The target was a halobacterial output domain-containing protein from Halobellus, and the sequence used may represent a single domain of it.

Target sequence: MEYSPRPETVSGAVVSAVADAEDVSPLELTPLASVLDPDALDALFASDSMAIEEVRFDYEGYTVVIDDNRDVTLLE

The binding site spanned helices, loops and a strand, mixing hydrophobic side chains with many acidic ones. The binder was an antibody Fv, with residues numbered sequentially along its VH and VL chains.

Starting design: VH: DVQLQESGPSLVKPSQTLSLTCSVTGDSIFLFIWSWIRKFPGNRLEYMGYVSYSRPPYYNPSLKSRISITRDTSKNQYYLDLNSVTTEDTATYYCANGPLSYWGQGTLVTVSA VL: DIVLTQSPATLSVTPGNSVSLSCRASQSIRKHLHWYQQKSHESPRLLIKYISTLESGIPSRFSGSGSGTDFTLSINSVETEDFGMYFCQQSLQLPYTFGGGTKLEIK

All structures and outcomes described here were computed by a predictive model, and none was measured. Each candidate was made from the best design so far, called the reference, and compared with it.

## Candidate 1

The first candidate combined VH S54V + VL R30K. VH S54 had hydrogen-bonded to target D37 through both backbone and side chain, and VL R30 to the backbone of target E28. Predicted binding deteriorated sharply, and the starting design remained the reference.

No reliable pose emerged. Valine lacks the hydroxyl that serine offered the carboxylate, and lysine has less reach than arginine, so either substitution could have been responsible.

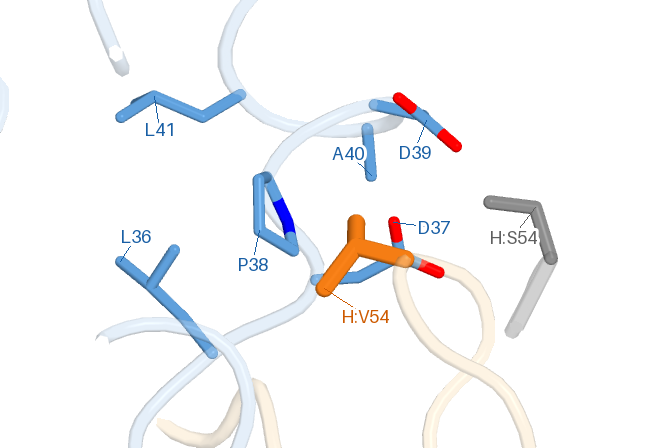
VH S54V is overlaid on the reference pose near target D37, D39 and A40, with the old side chain gray, the new one orange and target residues blue. These views use one predicted model apiece and draw its polar contacts as dashes; only those that persist from model to model count as bonds in the text.

## Candidate 2

Next came VH F30M + S52Y + G98S. VH F30 had rested against target A40 and L44, VH S52 had hydrogen-bonded to target D37, and VH G98 had grazed target S34. The predicted change in binding was a large decrease.

The complex could not be modelled with confidence. Tyrosine may have been too bulky for serine's place beside target D37, although the other substitutions could also have contributed.

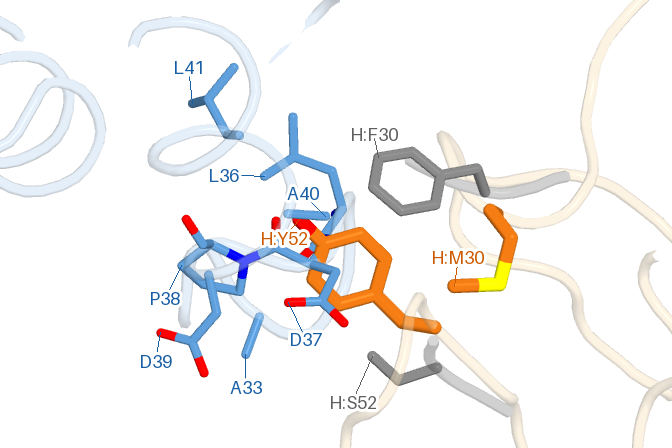
VH S52Y and F30M are overlaid on the reference pose near target D37 and A40.

## Candidate 3

The binder received VH Y53F + R55D. The backbone of VH Y53 had bonded to target D37, while VH R55 had lain against target P38 and formed a salt bridge with D39. The outcome was a steep decline in predicted binding.

There was no dependable pose to inspect, but charge offered an explanation: aspartate would put a carboxylate beside target D37 and D39, exchanging attraction for repulsion.

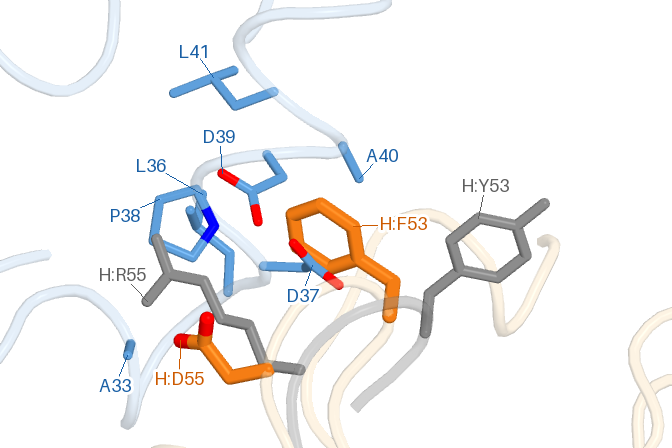
VH Y53F and R55D are overlaid on the reference pose near target D37, P38 and D39.

## Candidate 4

This candidate carried VH I33M + VH Y53N + VL Y96L. VH I33 had covered target residues A33 to L36, pairing backbones with V35. VH Y53 had bonded to target D37, and VL Y96 to target S34. In the prediction, the mutant looked like a large step backward.

Its placement was uncertain. The longer methionine may have crowded the backbone pairing, or leucine may have filled the aromatic ring's space poorly.

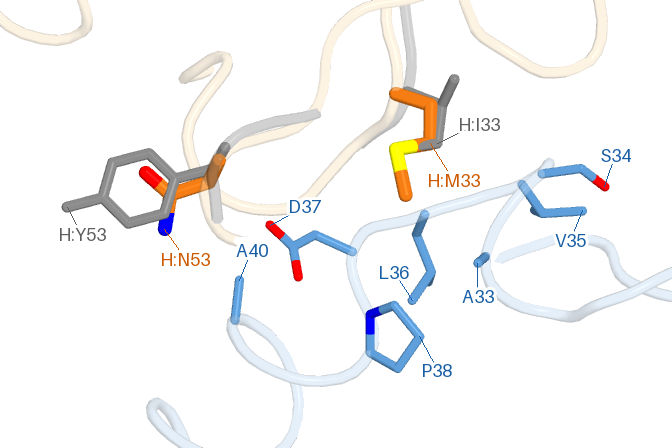
VH I33M and Y53N are shown with target S34, V35, L36 and D37.

## Candidate 5

VL R30G + K31R altered neighbouring residues in CDR-L1. VL R30 had bonded to the backbone of target E28, while VL K31 had engaged the charge of target E22 and the backbone of E60. The model suggested an affinity far lower than before.

No trustworthy complex resulted. Glycine removed a positive charge facing an acidic surface and may have loosened the loop, while arginine might not have reproduced lysine's geometry.

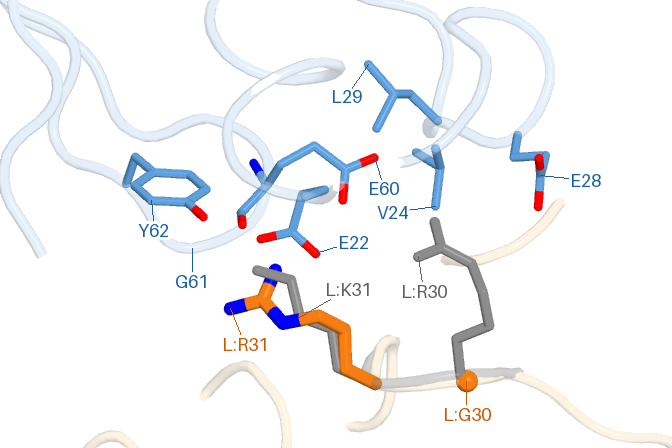
VL R30G and K31R are overlaid on the reference pose near target E22, E28 and E60.

## Candidate 6

VH S52I + VL Y96M replaced side chains that had hydrogen-bonded to target D37 and S34, respectively. For this variant, binding was predicted to deteriorate greatly.

The new contacts could not be established. Isoleucine would set a branched hydrocarbon against a carboxylate, and methionine lacks tyrosine's flat ring; both were plausible costs.

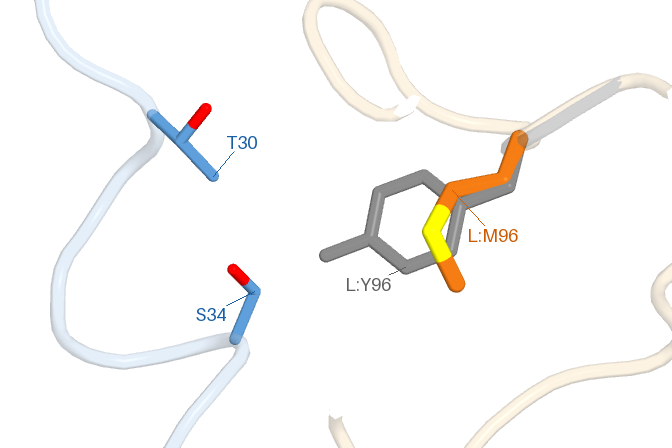
VL Y96M is overlaid on the reference pose near target T30 and S34.

## Candidate 7

VH S28L + VL L92K changed the margins of the interface. VH S28 had made no steady target contact, and VL L92 had only brushed target E28 and T30. The computed change in binding was an increase, and this candidate became the reference.

VH L28 lightly touched target V55, VL K92 stayed in marginal contact with the same neighbours, and VH F30 and L31 lost their packing against target L44. These contacts did not explain the gain, although a positive charge near target E28 may have helped.

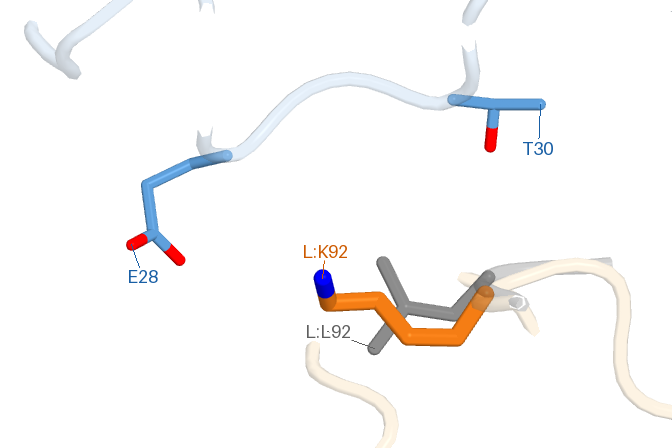
VL L92K is shown with target E28 and T30.

## Candidate 8

The substitutions were VH Y53L + VH S54T + VL S91L. Both VH residues had hydrogen-bonded to target D37, and the backbone of VL S91 to target T30. The outcome for predicted binding was an improvement, and all three were carried into the reference.

Those bonds survived. VH L53 and T54 also packed against target D37, and the backbone of VH R55 gained a bond to it, while VH F30 and Y50 lost their packing against target A40 and S34, respectively. Threonine resembles the valine of candidate 1 in shape but keeps a hydroxyl, which probably suited the carboxylate. No single substitution could be credited, however.

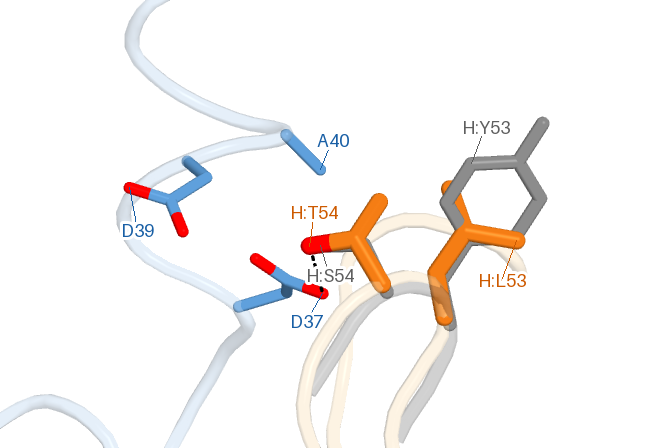
VH S54T and Y53L are shown with target D37, D39 and A40.

## Candidate 9

VH I33A + VL Y96F trimmed two side chains. VH I33 had contacted target S34, V35 and L36, pairing backbones with V35, and VL Y96 had hydrogen-bonded to target S34. The mutant looked like an improvement in the model and became the reference.

VH A33 kept the backbone bond and packing with target V35, and VL F96 lay against target T30 and S34. VH Y50 gained packing with target A33 and S34, and VH S52 with target D37, while VH L31, L53 and T54 lost some. The smaller residues may have let their neighbours settle closer. Given the earlier leucine and methionine variants, the ring at VL 96 seemed more useful than its hydroxyl.

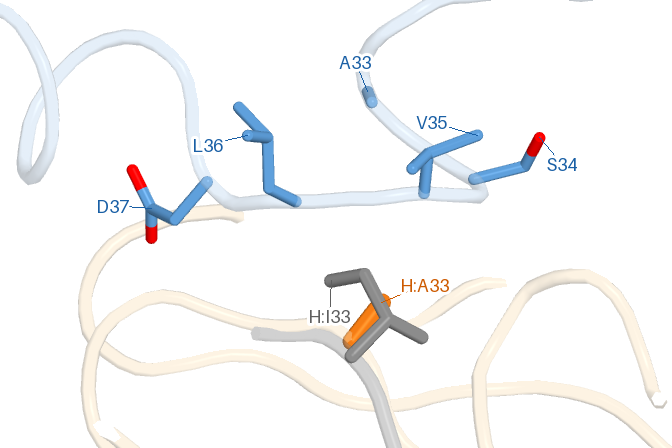
VH I33A is shown with target S34, V35 and L36.

## Candidate 10

VH L31F + R55E followed. VH L31 had paired backbones with target D37 and touched A40 and L41; VH R55 had engaged target D37, P38 and, through a salt bridge, D39. Modelled binding deteriorated severely, leaving the reference unchanged.

VH F31 kept the backbone bond and contacted target L36, A40, L44 and V55. VH E55 lost the salt bridge and sat close to the like charges of target D37 and D39. Repulsion probably outweighed any benefit from the ring, echoing candidate 3.

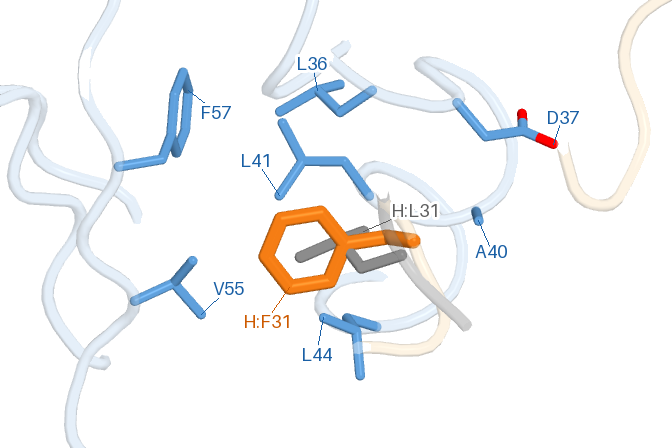
VH L31F is shown with target L36, A40, L44 and V55.

## Candidate 11

In VH F32L + G98E, the original phenylalanine had packed against target L36 and F57, and the glycine had skimmed target S34. The predicted change in binding was a large decrease.

The model found no convincing arrangement. Leucine may have covered the hydrophobic patch less well, and there may have been little room for a side chain at VH 98.

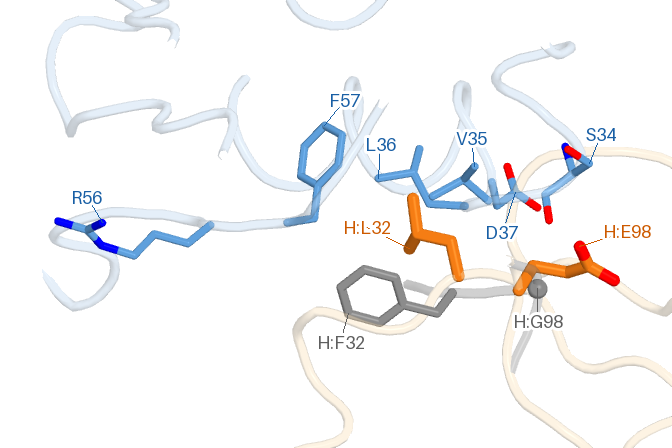
VH F32L and G98E are overlaid on the reference pose near target S34, L36 and F57.

## Candidate 12

The binder received VH S52K + VL R30I. VH S52 had bonded to and packed against target D37, and in this reference VL R30 formed a salt bridge with target E22. The outcome was a sharp decline in computed binding.

VH K52 touched target D37 without a hydrogen bond or salt bridge, and VL I30 merely rested against target E28. VH R55 gained packing with target D39, but VL F96 lost packing with target T30, and VL K92 lost a salt bridge to target E28 that the reference had acquired. The missing polar bonds were the likely cause: an opposite charge also needs suitable geometry.

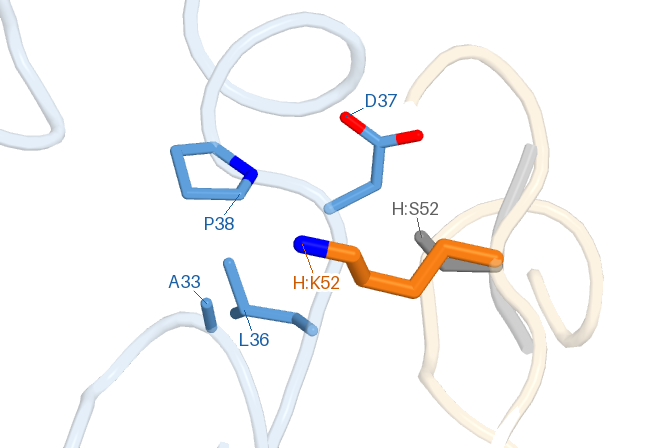
VH S52K is shown with target A33, D37 and P38.

## Candidate 13

This candidate combined VH R55S + VL Y50H. VH R55 had engaged target D37, P38 and D39, while VL Y50 had covered target E60 and G61 and bonded to the E60 backbone. In the prediction, it looked like a major setback.

VH S55 hydrogen-bonded to target D37 but gave up the P38 packing and D39 salt bridge. VL H50 kept its packing and shifted its bond to target G61, and VH P99 lost packing with target V35. An added hydrogen bond apparently could not offset these changes.

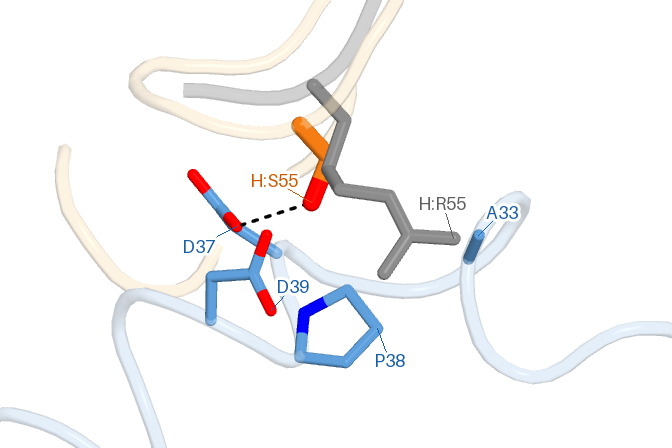
VH R55S is shown with target D37, P38 and D39.

## Candidate 14

The substitutions were VH G98L + VL R30H + VL L94Q. VH G98 and VL L94 had made glancing contact with target S34 and P31, respectively, and VL R30 had paired with target E22. The model suggested a much lower affinity than the reference had.

The pose was unresolved. Histidine, shorter and mostly neutral, was unlikely to preserve the salt bridge, and leucine may have crowded CDR-H3.

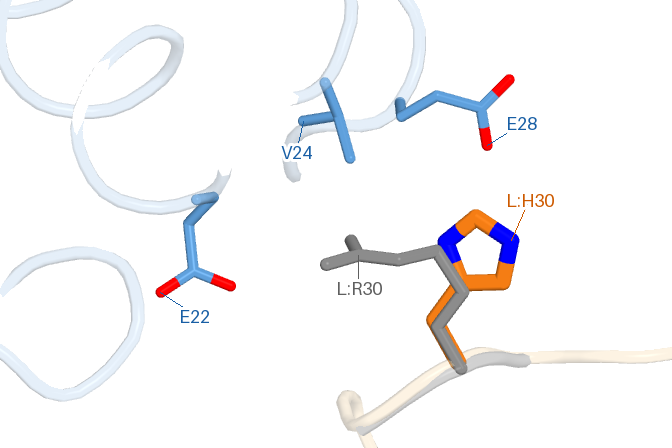
VL R30H is overlaid on the reference pose near target E22, V24 and E28.

## Candidate 15

In VH F32I + L53D + G98A, the original residues had, respectively, packed against target L36 and F57, bonded through the backbone to D37, and grazed S34. Binding was predicted to deteriorate greatly.

No reliable contacts could be read. Aspartate may have repelled target D37, although the lost ring and the replaced glycine were also possible causes.

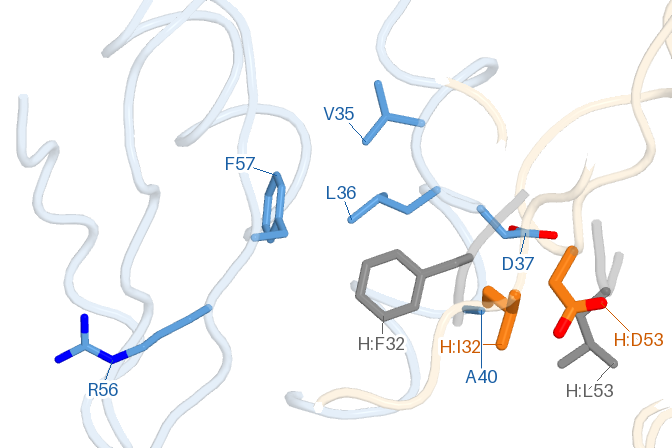
VH F32I and L53D are overlaid on the reference pose near target L36, D37 and F57.

## The resulting design

Candidate 9 was the best design overall, with predicted binding far better than at the start and a confidently modelled interface. It carried VH S28L + I33A + Y53L + S54T and VL S91L + L92K + Y96F.

Final design: VH: DVQLQESGPSLVKPSQTLSLTCSVTGDLIFLFAWSWIRKFPGNRLEYMGYVSLTRPPYYNPSLKSRISITRDTSKNQYYLDLNSVTTEDTATYYCANGPLSYWGQGTLVTVSA VL: DIVLTQSPATLSVTPGNSVSLSCRASQSIRKHLHWYQQKSHESPRLLIKYISTLESGIPSRFSGSGSGTDFTLSINSVETEDFGMYFCQQLKQLPFTFGGGTKLEIK

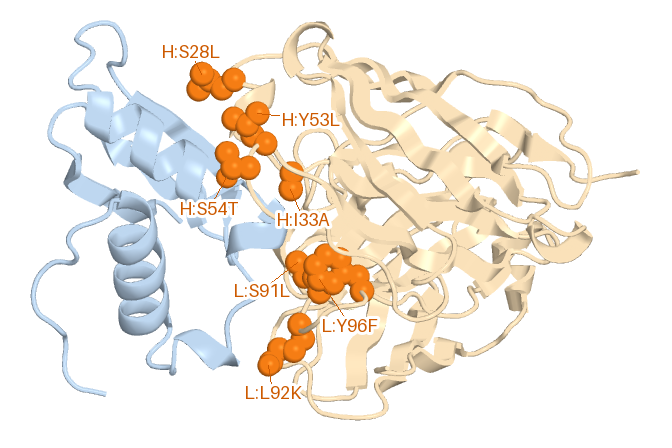
The final complex shows the target in pale blue and the binder in pale orange, with side chains that differ from the start as orange spheres.

Because substitutions always came in groups, preferences at single positions remained inferences. Around target D37, the predictions favored backbone hydrogen bonds supported by small hydroxyl-bearing residues at VH 52 and 54. Along the hydrophobic surface, they favored leucine at VH 31 and a small residue at VH 33, both pairing with the target backbone, and an aromatic ring at VH 32 against target L36 and F57. Rings also suited VH 50 and VL 96 near target S34, and VL 32 and 50 near target E60.

The favored design met the acidic surface with positive charges: VH R55 faced target D39, VL R30 and K31 faced target E22, VL K49 faced target D58, and VL K92 faced target E28. The predictions argued against acidic residues at VH 53 or 55, bulk at VH 52, and any side chain at VH 98, as well as against giving up the hydroxyl at VH 54, the rings at VH 32 and VL 96, or the arginines at VH 55 and VL 30.